User: The target is the ribosomal silencing factor RsfS from Gammaproteobacteria: MTKLLTAAELKDLALASIEELKAQDITVLDVRGKASFTDFMIVASGTSDRHLKAMSNQIHIDAKAAGNPPLSTEGEDTRNWILVDLGDVIVHLMRPEVREMYEIEKLWRIGGNMRTSNHSA

The starting nanobody is: EVQLVESGGGLVQAGGSLGLSCSASGLGDGFNILGWYRQAPGKQREFVARINRGGGAEYADTVKGRFTISRDNAKNTVYLQMNSLKPEDTAVYYCSSWEALLNEYWGQGTLVTVSS

Structure prediction before any mutation:
Amino acid sequence: MTKLLTAAELKDLALASIEELKAQDITVLDVRGKASFTDFMIVASGTSDRHLKAMSNQIHIDAKAAGNPPLSTEGEDTRNWILVDLGDVIVHLMRPEVREMYEIEKLWRIGGNMRTSNHSA
Amino acid sequence: EVQLVESGGGLVQAGGSLGLSCSASGLGDGFNILGWYRQAPGKQREFVARINRGGGAEYADTVKGRFTISRDNAKNTVYLQMNSLKPEDTAVYYCSSWEALLNEYWGQGTLVTVSS
């Protein structure tokens, strides 16, 4: 794949997109060496389902304009968790109560990883 | 618990085509990414292709234009169509899955040998 942006540049672009719309409690997770499918995850909270959707749409607009349109956007119908897959970056946009329930960033913090979940039995 | 079973590997002449499939049992209803990786003898495992639930795909530069990844969500099966095969494509091909929340799983691998 020929990429216009590095993974770090794409991460910064996605951050800028959600910061413009005042995303709350932004956490950036570097999963290089910890996950095989992406380089960075961004987790951010929104104040309403409409806020989550607006942030997702802004990422889509900005990433497309930069030559890296999202591979998919999933979960818009849930109203509480939207995932934007940009390839090298995956963005989780969540209501605070959903984010607390799943504790997704705890599992990807320094020292945490998915190696124990790679066991097939 | 996700279990992945690859099939379709074999011996093929350079320039030929081969289709791989991977049955993924136990996938949940949430977000997931299915992928193919390969490892040649004495080399590190390398990315080949991945596809998200919505059909968005990425490819390694070395296979772009020759390989196509696809998935059938109803059957929880991912496919890799390999065309214009070269001897350097010889490797064990592994199916992988990642569920958005926590878990990455790997199959046992299927051998593809491309003879010149």

How does it sit?

Advisor: All structures and binding changes here are predictions, not measurements. Numbering runs sequentially along each chain.

In CDR1, Phe31 lies against target Glu74 and Leu83. In CDR2, Arg50 forms a salt bridge with target Asp85. Binder Ile33, Arg50 and Trp98 surround target Phe37, while Tyr37, Glu104 and Trp106 meet target Ser36. In CDR3, Leu101 and Leu102 reach the target's helical Tyr102 and Leu107. Each candidate is compared with the template, the best design so far.

User: What does Tyr59→Lys do?

Advisor: Tyr59, in CDR2, has no steady target contact. Predicted affinity is about unchanged, though the candidate's pose is uncertain. The template stays.

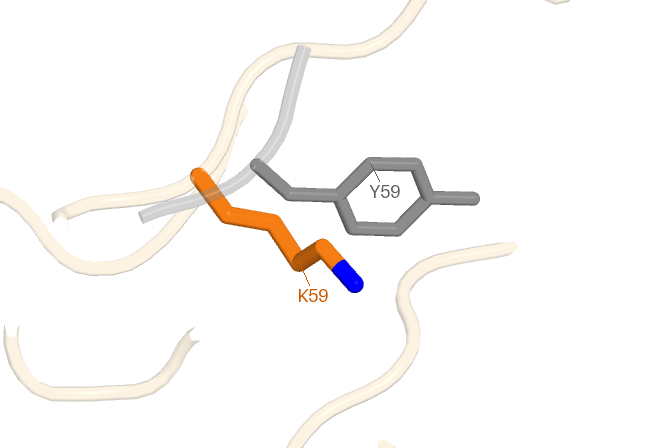
Tyr59→Lys, with the old side chain gray and the new orange; target residues, blue in these close-ups, are too distant to appear. Only one of the repeated predictions is pictured each time, with dashes for its possible hydrogen bonds; the text goes by what most predictions agree on, which may be fewer bonds.

User: And Asn52→Tyr?

Advisor: Asn52 hydrogen-bonds to target Ser72 and Asp85. Predicted binding is weaker, so tyrosine is dropped. No reliable pose emerges, but a bulky ring probably cannot reproduce the small amide's bonds.

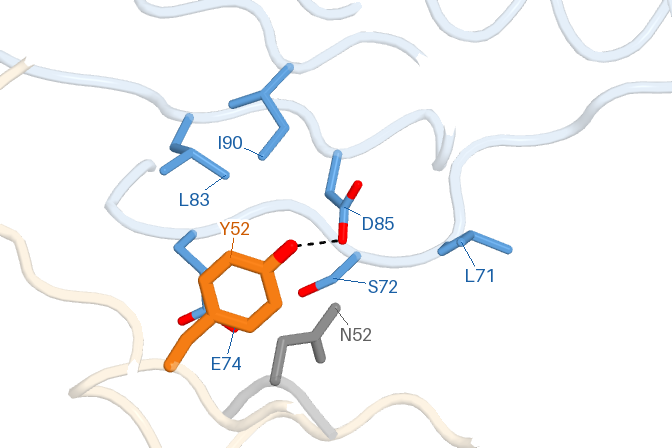
Asn52→Tyr beside target Ser72, Glu74 and Asp85.

User: What about Arg53→Tyr?

Advisor: Arg53 only grazes target Glu74. This is a predicted loss and is not kept. The pose is uncertain, though removing positive charge near an acidic surface may matter.

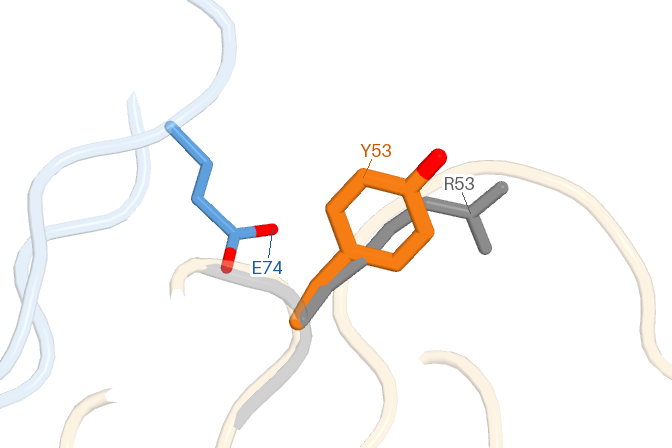
Arg53→Tyr, laid onto the template's pose, near target Glu74.

User: Gly54→Ala?

Advisor: The backbone of Gly54 hydrogen-bonds to target Glu74. Predicted affinity increases greatly, making this the template. Ala54 rests against that glutamate, and binder Ala100 gains contact with target Trp81. The methyl group plausibly adds packing and steadies CDR2.

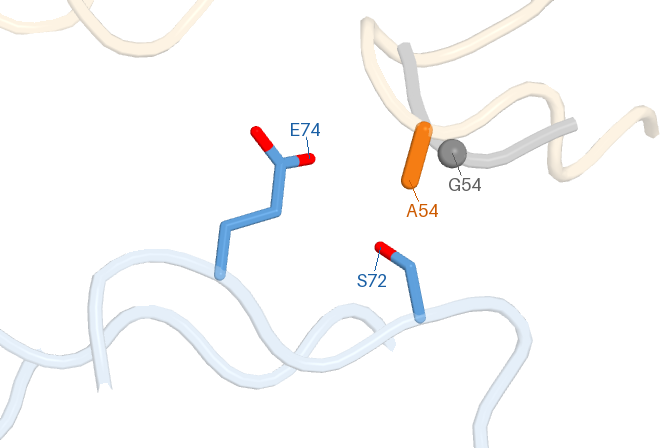
Gly54→Ala beside target Ser72 and Glu74.

User: How does Glu99→Asp fare?

Advisor: Glu99, in CDR3, holds no steady contact. The substitution is predicted to be very damaging and is set aside. Asp99 brushes target Phe37 and binder Leu102 gains contacts, but the new Ala54 and Ala100 contacts vanish, as does Tyr37's bond to target Ser36. The effect seems indirect.

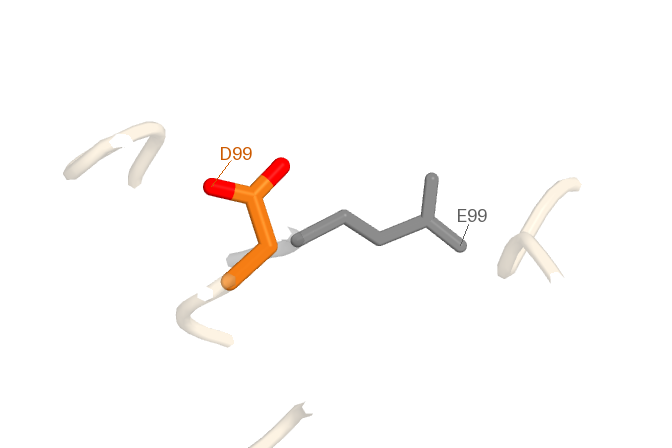
Glu99→Asp, with no target residue close enough to draw.

User: Ala100→Pro?

Advisor: Ala100 touches target Trp81. Predicted binding is stronger, and proline joins the template. It meets target His92, and its backbone hydrogen-bonds to target Trp108, while binder Phe31 trades some neighbors. The rigid ring may hold CDR3 in a suitable shape.

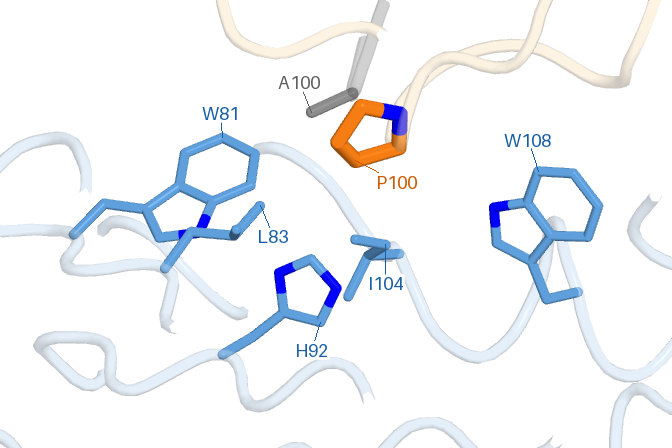
Ala100→Pro among target Trp81, His92 and Trp108.

User: What about Asn103→Gly?

Advisor: Asn103 lightly touches target Leu107, Trp108, Met114 and Arg115. This is a predicted gain and is carried forward. Gly103 merely skims target Trp108, so new contacts don't explain it; glycine may ease a turn in CDR3.

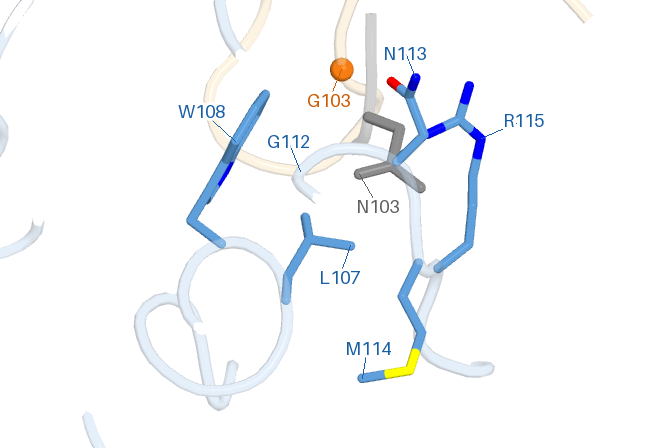
Asn103→Gly near target Leu107, Trp108, Met114 and Arg115.

User: Tyr105→Asp?

Advisor: Tyr105, at CDR3's end, has no lasting contact. The substitution is predicted to be tolerated, without benefit, and the template stays. Aspartate finds no steady partner either.

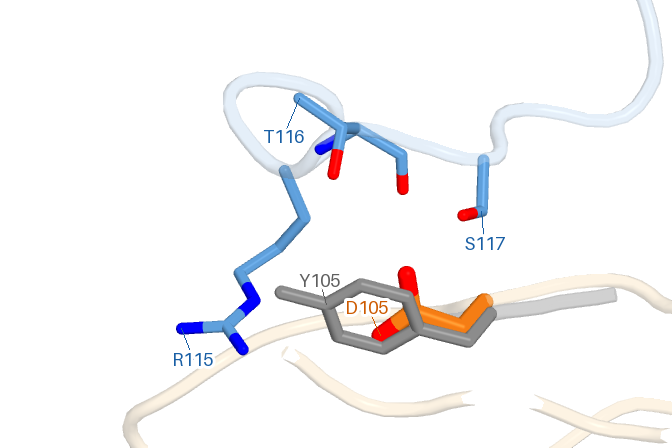
Tyr105→Asp near target Arg115, Thr116 and Ser117.

User: What happens with Gly30→Asp + Phe31→Pro + Leu101→Tyr?

Advisor: Gly30 has no steady contact, Phe31 lies against target Glu74, Leu83, Asp85 and Ile90, and Leu101 against target Trp81, Tyr102 and Ile104. Predicted affinity falls sharply, so none is kept. There is no dependable pose. Disturbing both hydrophobic residues is a plausible cause, but the substitutions cannot be separated.

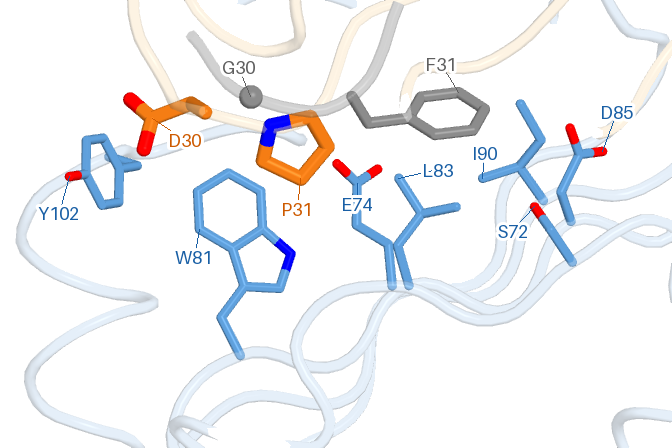
Phe31→Pro and Gly30→Asp near target Glu74, Trp81, Leu83 and Ile90.

User: And Asp29→Phe + Phe31→Gly + Glu58→Lys?

Advisor: Asp29 lacks steady contact, Phe31 sits as before, and Glu58 touches target Leu71, near the like-charged target Asp88. Predicted binding is much weaker, and the template stands. The pose shifts, Phe29 finds no partner, and Gly31 hardly reaches the target, although Lys58 forms a salt bridge with target Asp88. Losing the Phe31 ring is the likeliest cause, though not isolated here.

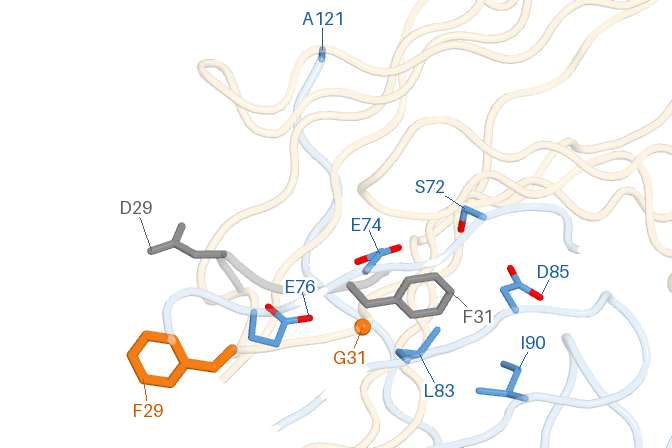
Phe31→Gly and Asp29→Phe near target Glu74, Leu83 and Ile90.

User: Asp29→Asn alone?

Advisor: Asp29 sits in CDR1 without a steady partner. Predicted affinity holds level, so aspartate stays. Asparagine is equally unengaged, suggesting this charge matters little.

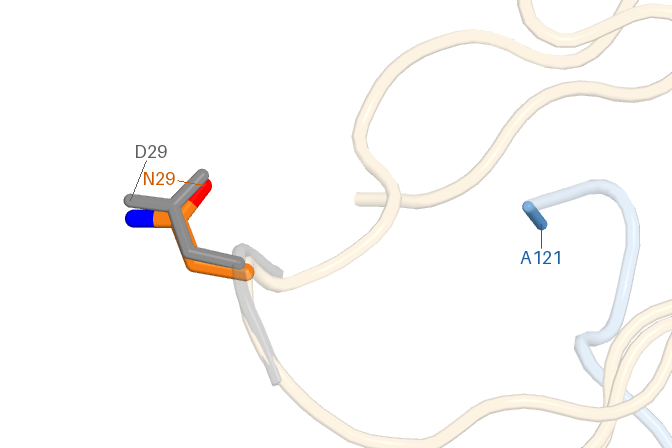
Asp29→Asn near target Ala121.

User: What about Asn32→Asp + Glu58→Lys + Glu99→Asp?

Advisor: Asn32 has no steady contact, Glu58 still sits by target Leu71 and Asp88, and Glu99 now grazes target Trp108. The combination is predicted to be advantageous and becomes the template. Lys58 meets target Gly87 and forms a salt bridge with target Asp88, while positions 32 and 99 gain no contacts.

Turning repulsion into attraction is a reasonable explanation, but no candidate tests Lys58 alone. Asp99, predicted to be very damaging earlier, evidently depends on its context.

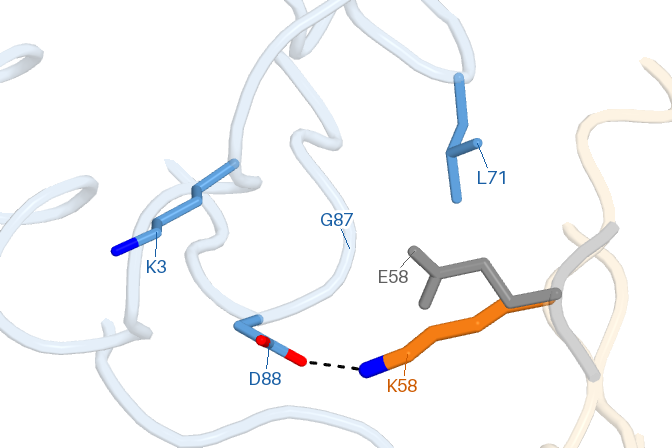
Glu58→Lys beside target Leu71, Gly87 and Asp88.

User: Ala57→Gln?

Advisor: Ala57 brushes target Leu71. Predicted binding is much the same, and alanine is retained. The longer glutamine makes only the same faint contact.

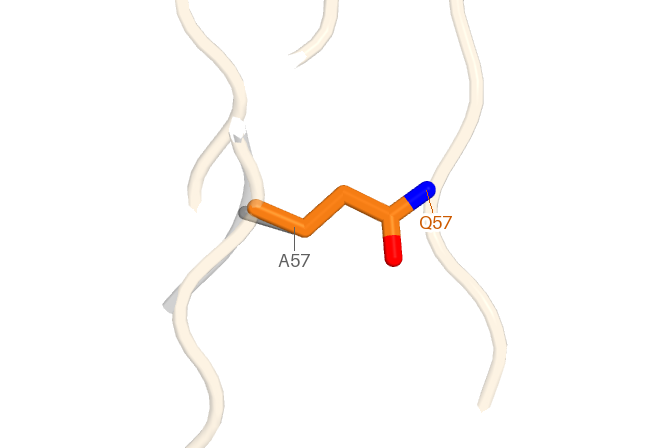
Ala57→Gln, with no target residue near enough to show.

User: Leu102→Met?

Advisor: Leu102 now only skims target Leu107. The swap is predicted to be neutral and is not adopted. Methionine, similarly hydrophobic, touches that residue just as lightly.

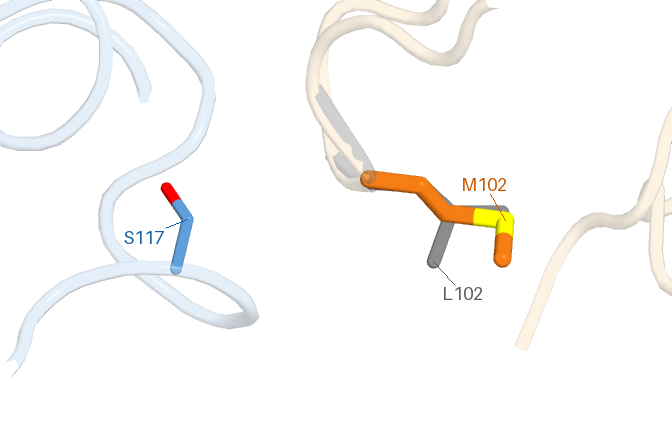
Leu102→Met near target Ser117.

User: What does Phe31→His do?

Advisor: Phe31 now nestles against target Glu74, Gly75, Trp81 and Leu83. Predicted affinity decreases steeply, so phenylalanine stays. His31 keeps most of those neighbors and hydrogen-bonds to target Glu74, but binder Ala54 loses that glutamate and binder Trp98 loses target Leu83. A new hydrogen bond apparently cannot compensate for a more polar ring on this largely hydrophobic patch.

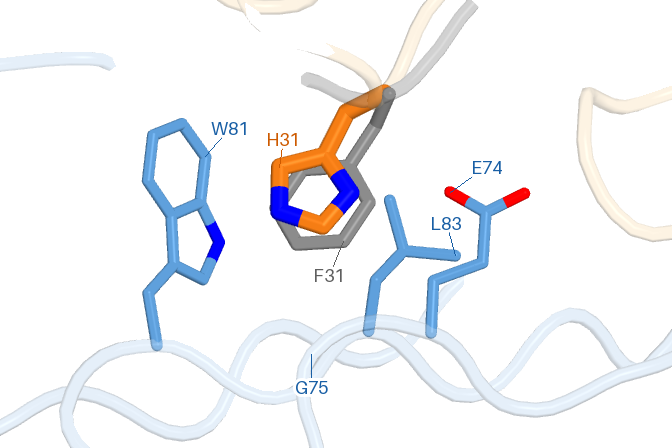
Phe31→His among target Glu74, Gly75, Trp81 and Leu83.

User: Leu34→Tyr?

Advisor: Leu34 makes marginal contact with target Phe37. The result is a large predicted loss, and it is discarded. Tyr34 has no steady contact, and binder Ile33, Tyr37 and Phe47 all lose their hold on target Phe37. The bulkier side chain may distort the surface that cradles it.

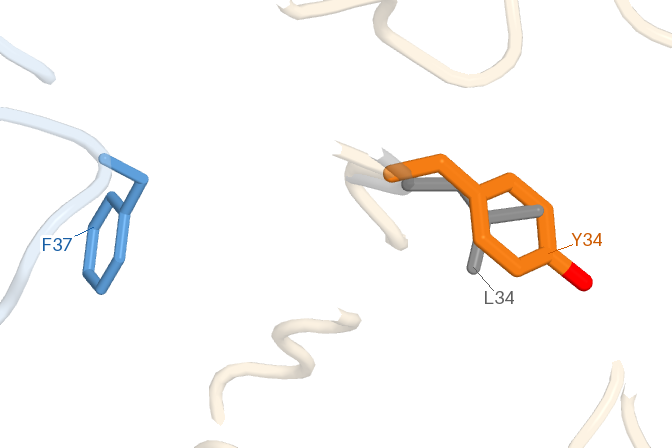
Leu34→Tyr near target Phe37.

User: And Gly103→Asn?

Advisor: Gly103 lightly touches target Leu107, Trp108 and Arg115. Restoring asparagine makes predicted affinity far lower, so glycine remains. The pose shifts, Asn103 has no steady contact, and binder Tyr37, Phe47 and Ser96 leave target Phe37. This agrees with the earlier comparison and suggests that glycine helps through loop shape.

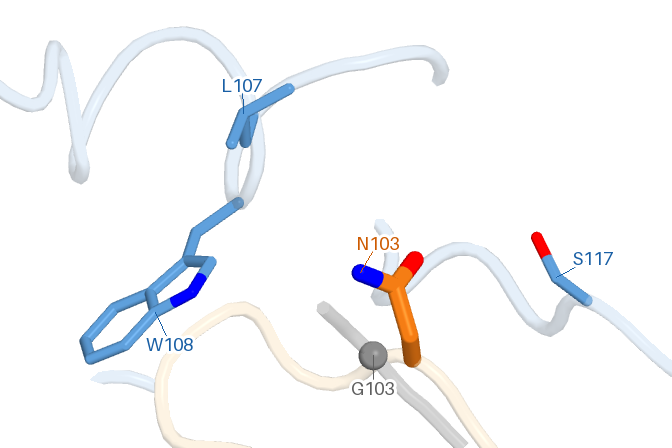
Gly103→Asn near target Leu107 and Trp108.

User: Which design is best overall?

Advisor: It carries Asn32→Asp + Gly54→Ala + Glu58→Lys + Glu99→Asp + Ala100→Pro + Asn103→Gly, with a confidently modelled interface and much stronger predicted binding than the start.

Its sequence is: EVQLVESGGGLVQAGGSLGLSCSASGLGDGFDILGWYRQAPGKQREFVARINRAGGAKYADTVKGRFTISRDNAKNTVYLQMNSLKPEDTAVYYCSSWDPLLGEYWGQGTLVTVSS

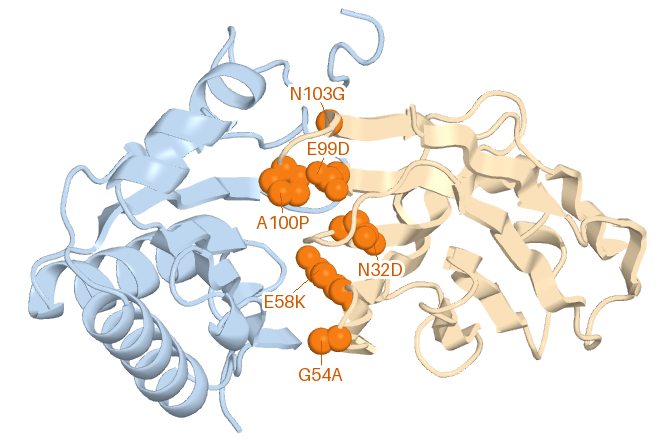
The final complex, with the target pale blue, the binder pale orange and side chains that differ from the start as orange spheres.

User: What does this target want from a binder?

Advisor: The predictions favor hydrophobic cover for its strands: Phe31 over target Trp81 and Leu83, Trp98 over target Met41, Leu83 and Ile90, and Leu101 between target Trp81 and Tyr102. Target Phe37 is enclosed by binder Ile33, Tyr37, Phe47, Arg50, Ser96 and Trp98, while binder Tyr37 and Glu104 hydrogen-bond to target Ser36. Most of these roles are read from the structure rather than tested singly.

At the target's acidic patch, they favor Arg50 and Asn52 facing Asp85, and probably Lys58 facing Asp88. Small or loop-shaping residues suit positions 54, 100 and 103: alanine, proline and glycine respectively.

They disfavor replacing Phe31, even with histidine, putting tyrosine at 34, 52 or 53, and returning asparagine to 103. Single substitutions at the peripheral positions 29, 57, 59, 102 and 105 make little predicted difference.